The starting design, a 94-residue minibinder, lay with its third strand paired against a strand of the target, a Streptococcus protein listed as diaminopimelate epimerase (possibly just one domain of it). The structures and the changes in binding described here were all computed, and none was measured.

Target sequence: MKEKIYHPQLEHSAKNMGSGGLEVLSTPALVAFMENLAYEVLQENLPKGQSSVGTQISIEHLAASPIHQTIRIQINEWKKDGRKHIFTLQAYANQTLLATAQHTRYIVDVERFLGKLS

Starting design: SDDRRWRGSVDVRATATLRDDGRVTLNATVILRSGDDEFRYSLTANFFRPDFKSYPLLIDLLRPTFPVDFFPVSRRRRANGYDLRVGPRIRRLS

Predicted structure:
Amino acid sequence: MKEKIYHPQLEHSAKNMGSGGLEVLSTPALVAFMENLAYEVLQENLPKGQSSVGTQISIEHLAASPIHQTIRIQINEWKKDGRKHIFTLQAYANQTLLATAQHTRYIVDVERFLGKLS
Amino acid sequence: SDDRRWRGSVDVRATATLRDDGRVTLNATVILRSGDDEFRYSLTANFFRPDFKSYPLLIDLLRPTFPVDFFPVSRRRRANGYDLRVGPRIRRLS
């Protein structure tokens, strides 16, 4: 099972990011952590010259956690359909489920992708 | 791109819905277009926000994927929420 431990800092709080008034882990920070894990795991299996881009995420942020609480994010399912990769993720504080998400990434050739953007 | 200005368009639209259970559903779509090329990103987030701040939340949710400055364009009231638009900081889409 693929997983990663995150140590949120004050800049990841809802208060400090301006999205709320409490010093709790923000939803945007959880999205960033979940996308980071999926990116890293996928990148480990890609040849040089390839990367991935996110095209979709849906998240259910189910419970609050104090900003300094250690967060464990894990990939529960990983499906491949050609260049399309779909991840199901969960985030935990100890044994408490904080969030669930589904995230889609597409494999791209880096030089071709950057050429389209310029 | 680092040494070239984006020459296409960016469209970001979102809907924020206040649910009866005290949760907020945010649905957002980003569309980047350059010539015949198109890139789409969609996001759905469900969370508890008793003091909901729609623009900072939307901008923060998009920042990991789109490392550009976004700013509010419009917010329109709905029966149970808001329709939102944000734009990139660049004044020209070049």

The binder's Ser42, Thr44 and Asn46 formed backbone hydrogen bonds along the target's Thr55 to His61. Nearby, the binder's Phe39 and Tyr41 rested on the target, while its fourth strand and adjoining loops covered the target's Met17 to Gly21 and the helix beginning at Thr27. Each variant was compared with the parent, the best design up to that point. Mutated residues always belong to the binder, and the partners they touch to the target.

The first variant was R40W+K53Y. Arg40 had grazed Thr55, and Lys53 had rested against Ser19. The pair was predicted to impair binding. Trp40 made no more of Thr55, and Tyr53 found no lasting partner, suggesting that a ring suited this loop less well than flexible lysine.

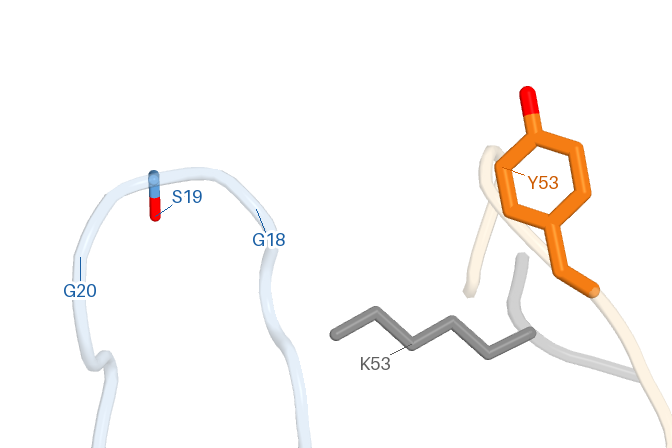
K53Y near the target's Gly18, Ser19 and Gly20, with the old side chain gray, the new one orange and target residues blue. Each close-up shows one of several predicted models, with close polar atoms joined by dashes; the text counts only contacts that most of the models share.

S34Q lengthened a second-strand serine that brushed Lys116. Predicted affinity hardly moved, and the parent stayed. Glutamine let that faint contact go, apparently at little cost.

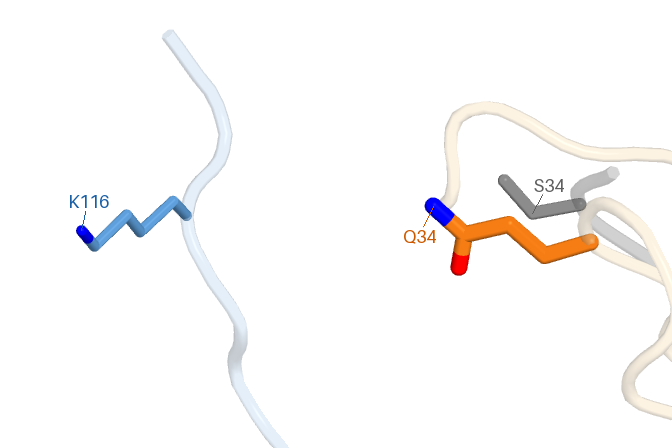
S34Q beside the target's Lys116.

In F47L+D60N+L61V, Phe47 had skimmed Thr27 and His61, Asp60 had lain against Met17 and Pro28, and Leu61 against Thr27, Pro28 and Val31. Modelled binding was essentially unchanged. Asn60 added a hydrogen bond to the Met17 backbone, while the shorter Val61 lost Thr27 and the binder's Leu43 lost Ile57. Gains and losses may have cancelled.

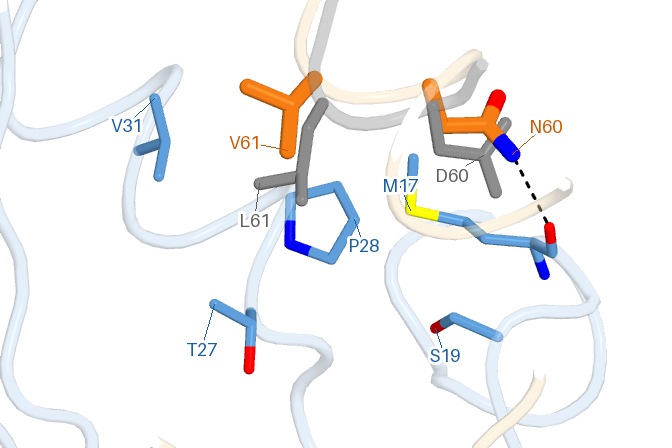
D60N and L61V with the target's Met17, Thr27, Pro28 and Val31.

F39S+K53Y replaced the ring nestled against Val53, Thr55 and Phe113, along with the lysine at Ser19. Predicted affinity fell sharply, and the binder could not be placed reliably. K53Y had appeared in a milder loss, so suspicion fell on Ser39, too small and polar to cover that largely hydrophobic patch.

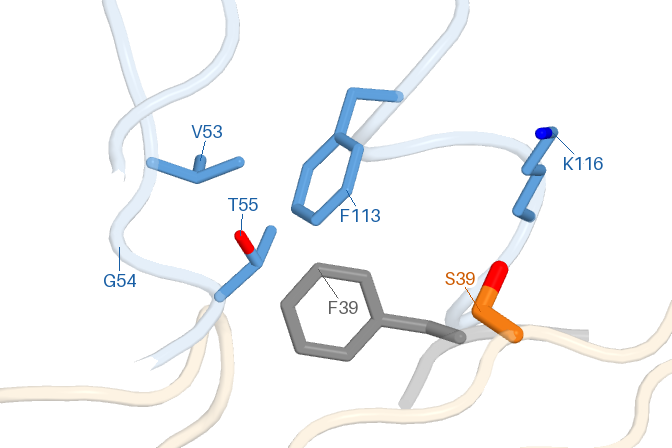
F39S facing the target's Val53, Thr55 and Phe113.

Y55F+P88A altered residues in the fourth and sixth strands, neither in sustained contact with the target. This variant was predicted to improve binding and became the parent. The new side chains also stayed clear, so the contacts did not explain the gain.

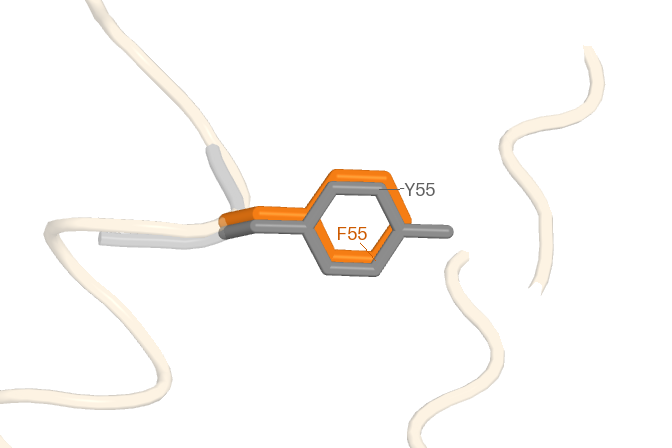
Y55F, with no target residue close enough to draw.

T44I changed a threonine whose backbone bonded to Ile57 and Ile59 and which leaned on Ser58. Predicted affinity held level. Isoleucine kept every contact, probably because it too is branched at the beta carbon and suits a strand.

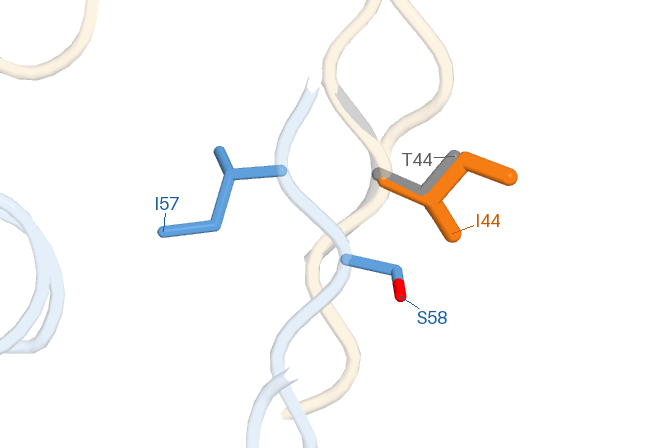
T44I across from the target's Ile57 and Ser58.

R5K exchanged one positive side chain for another at a loop position with no regular partner. Predicted affinity rose, and the mutation was carried forward. Lys5 made no steady contact, but the binder's Trp6 gained Ser118 and a hydrogen bond to the Leu117 backbone, and its Ser34 bonded to the Lys116 backbone. The benefit was perhaps indirect, through a resettled loop.

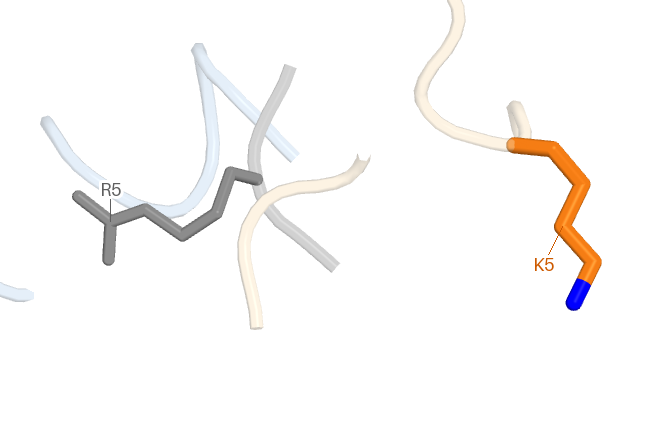
R5K, with the old binder laid onto the new pose and no target residue in range.

L18E+E38D+L62G involved first-strand, third-strand and loop residues that all stood apart from the target. The combination was predicted to improve binding and became the parent. The new residues also lacked steady partners, but the pose shifted. The binder's Tyr41 reached Ile57, and its Phe47 and Phe55 settled against Thr27, while the recent gains of Trp6 and Ser34 vanished. A better fit seemed the likely cause, though no single mutation could be credited.

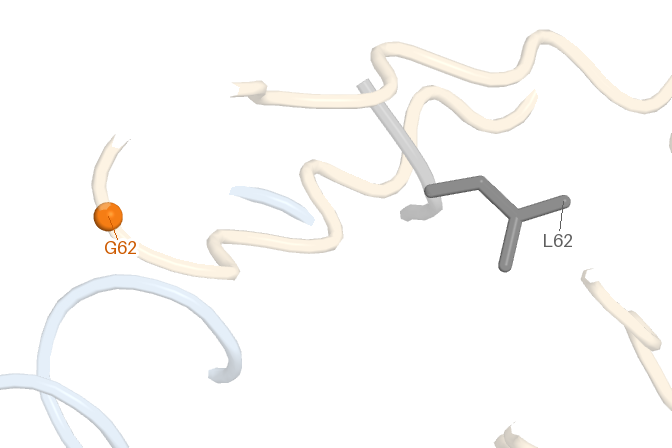
L62G, with the old binder laid onto the new pose and no target residue nearby.

In R23M+F52E+K53E, Arg23 had hydrogen-bonded to the His61 backbone, Phe52 had skirted Gly18 to Gly20, and Lys53 had paired backbones with Gly18. Binding was predicted to be severely impaired, and no dependable complex emerged. Methionine cannot donate arginine's side-chain hydrogen bond, and adjacent glutamates may have unsettled the loop.

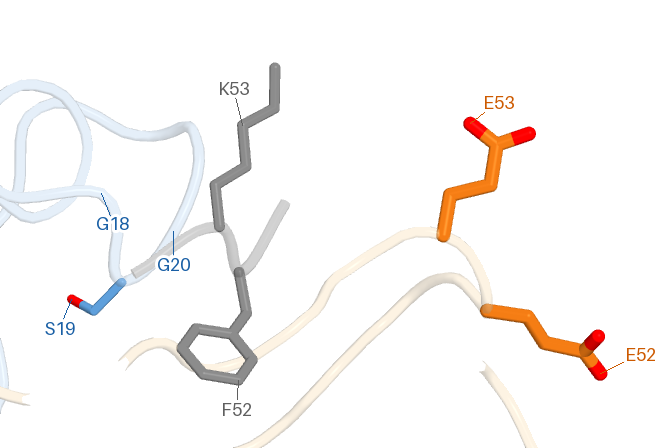
K53E and F52E by the target's Gly18 to Gly20, with the variant laid onto the earlier pose.

R63E reversed the charge of a loop residue that just reached Leu114. Predicted affinity was unaffected. Glu63 kept that light touch and the binder's Ser34 regained its bond to Lys116; charge seemed unimportant here.

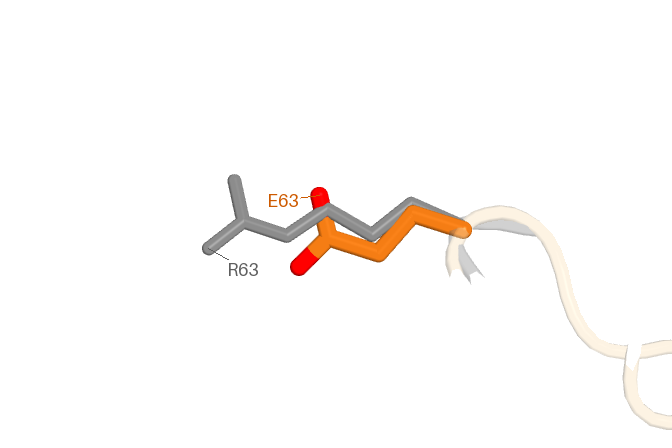
R63E, with no target residue near enough to show.

F52G+K53E+P56W changed the same loop residues facing Gly18 to Gly20, plus a proline seated against Met17 and Pro28. Predicted affinity fell. Gly52 lost touch, Glu53 gave up the Gly18 bond and only grazed Ala14, and Trp56 retained Pro28 alone. Removing proline and adding glycine plausibly loosened a segment that needed to hold its shape.

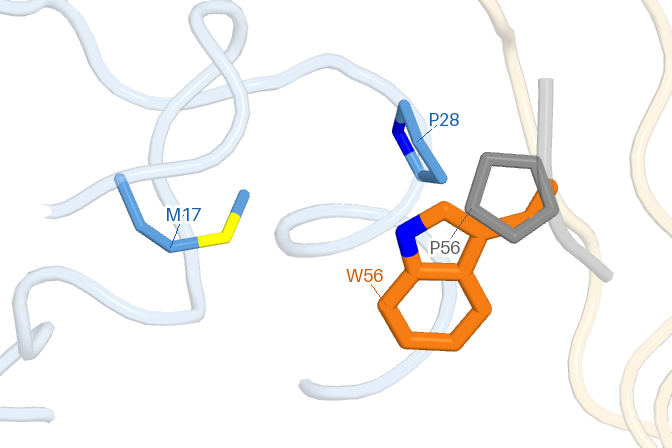
P56W against the target's Met17 and Pro28.

In D37Y+F55E+R63K, Asp37 had rested on Lys116, Phe55 had covered Thr27 and Pro28, and Arg63 had brushed Leu114. The predicted fall in affinity was large. The binder moved, with Tyr37 against Val108, Arg112 and Phe113 and bonded to the Asp109 backbone. Glu55 and Lys63 made only glancing contacts elsewhere, and the binder's Trp6 and Pro56 left Leu117 and Pro28. A carboxylate was probably a poor substitute for the ring over Pro28.

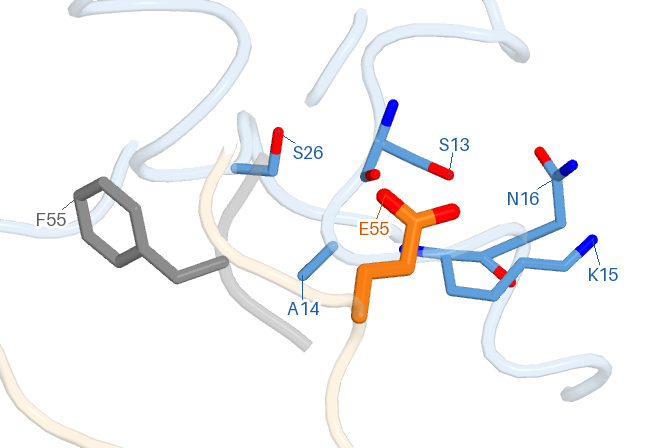
F55E near the target's Ser13, Lys15 and Ser26, with the old binder laid onto the new pose.

F39L+D51R returned to the ring on Val53, Thr55 and Phe113 and replaced a loop aspartate lying against Gly21. Predicted affinity stayed about level. Leu39 touched its patch only lightly and Arg51 disengaged, but the binder's Asp37 and Asp60 formed salt bridges with Lys116 and Arg105. Those bridges, and leucine's hydrophobicity, may have limited the cost.

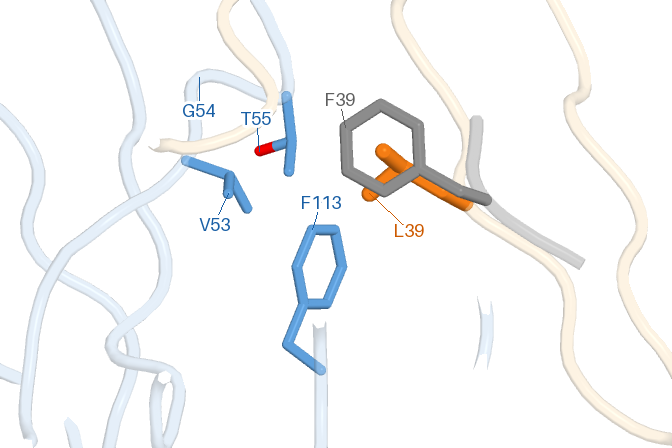
F39L facing the target's Val53, Thr55 and Phe113.

Y41F+F52L took the hydroxyl from a tyrosine that hydrogen-bonded to Glu35 and lay along Gly54 to Ile57, and shrank the residue skirting Gly18 to Gly20. It was predicted to impair binding. Phe41 kept the strand contacts but lost Glu35, while Leu52 settled on Ser19. The missing hydrogen bond was the likelier cause.

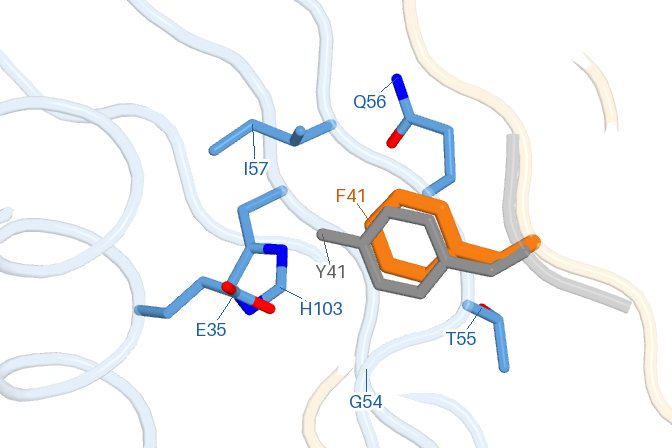
Y41F with the target's Glu35 and Gly54 to Ile57.

Y41F+F47Y+S54N removed that hydroxyl again, added one to the ring on Thr27, and replaced a serine whose backbone bonded to Gly18 and Ser19. Predicted affinity dropped steeply, leaving no trustworthy placement. Tyr47 or Asn54 may have compounded the loss of the Glu35 bond.

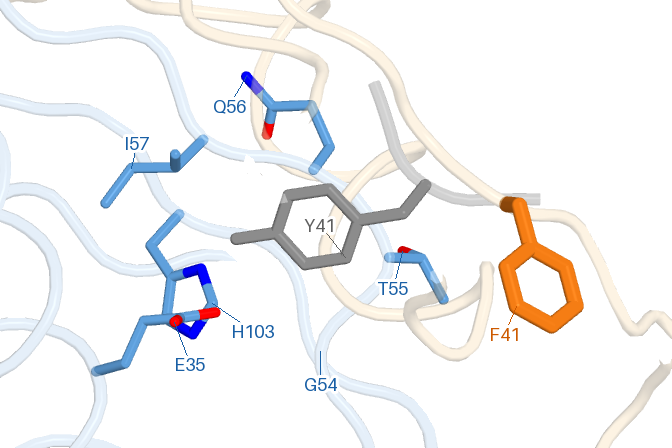
Y41F near the target's Glu35 and Gly54 to Ile57, with the variant laid onto the earlier pose.

L43V+A45P lay within the pairing strand, where Leu43 had grazed Ile57 and Ala45 had grazed Ile59. Predicted affinity fell, although Val43 sat more firmly on Ile57 and Pro45 brushed Thr27 and Ile59. Proline lacks an amide hydrogen and restricts the backbone, so it probably strained the sheet.

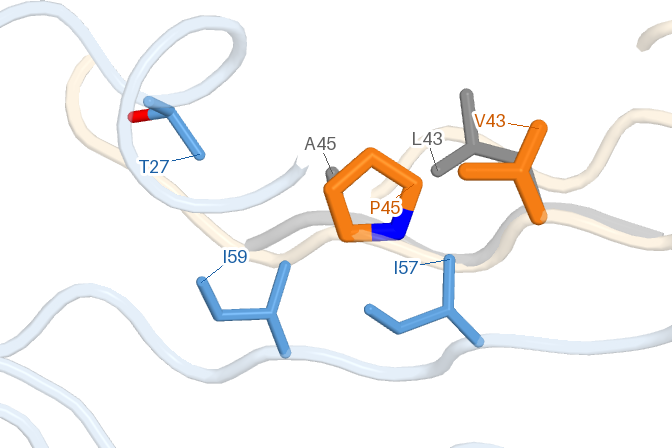
L43V and A45P with the target's Thr27, Ile57 and Ile59.

L57M replaced a fourth-strand leucine in marginal contact with Val31. No real change in binding was predicted. Methionine drifted out of contact, suggesting that the position contributed little in this pose.

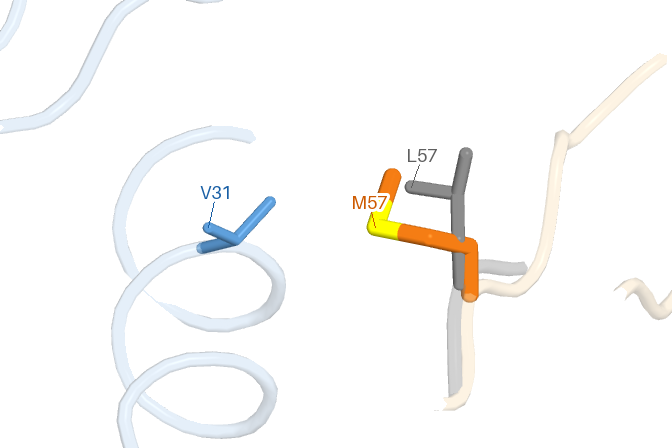
L57M near the target's Val31.

S54H put a ring on the serine whose backbone paired with Gly18 and Ser19. Predicted affinity was much the same. His54 preserved the pairing and leaned on Gly18, and the binder's Arg49 reached Ser19 and Gly20. The backbone seemed to matter more than the side chain.

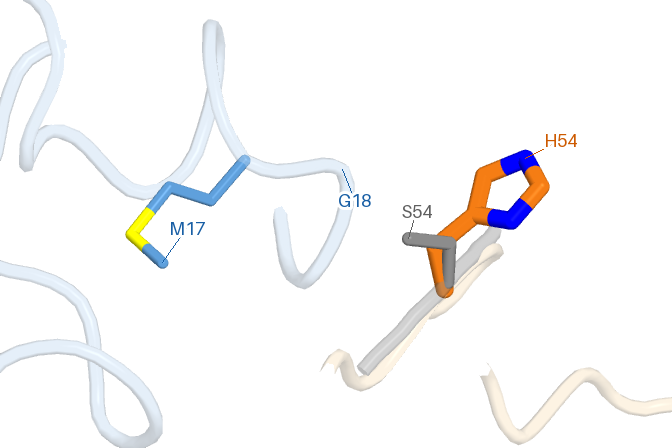
S54H beside the target's Met17 and Gly18.

The best design carried R5K+L18E+E38D+Y55F+L62G+P88A. It was predicted to bind far better than the start, with a confidently modelled interface, although Phe55 was the only mutated residue in steady contact with the target.

Final design: SDDRKWRGSVDVRATATERDDGRVTLNATVILRSGDDDFRYSLTANFFRPDFKSFPLLIDLGRPTFPVDFFPVSRRRRANGYDLRVGARIRRLS

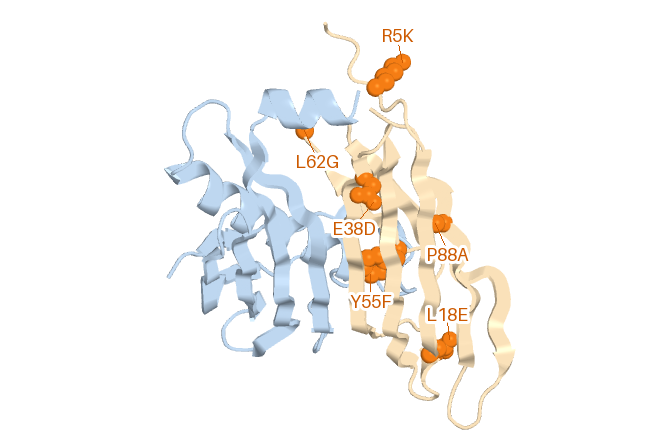
The final complex, with the target pale blue, the binder pale orange and side chains that differ from the start as orange spheres.

Against this target, the predictions favored a binder with an unbroken strand, pairing through Ser42, Thr44 and Asn46 with the target's Thr55 to His61, and a loop whose backbone at positions 53 and 54 met the target's Gly18 and Ser19. Around that frame they favored a sizeable hydrophobic residue at 39 for the target's Val53 and Phe113, tyrosine at 41 for its Glu35, and Phe47, Phe55 and Pro56 over its Thr27, Pro28 and Met17. Arginine at 23, bonded to the target's His61 backbone, also appeared worth keeping. Binder positions 34, 44, 54, 57 and 63 each tolerated a substitution. The changes to avoid, all inferred from combined mutations, were serine at 39, phenylalanine at 41, proline at 45, tyrosine at 53, glutamate at 52, 53 or 55, and tryptophan at 56.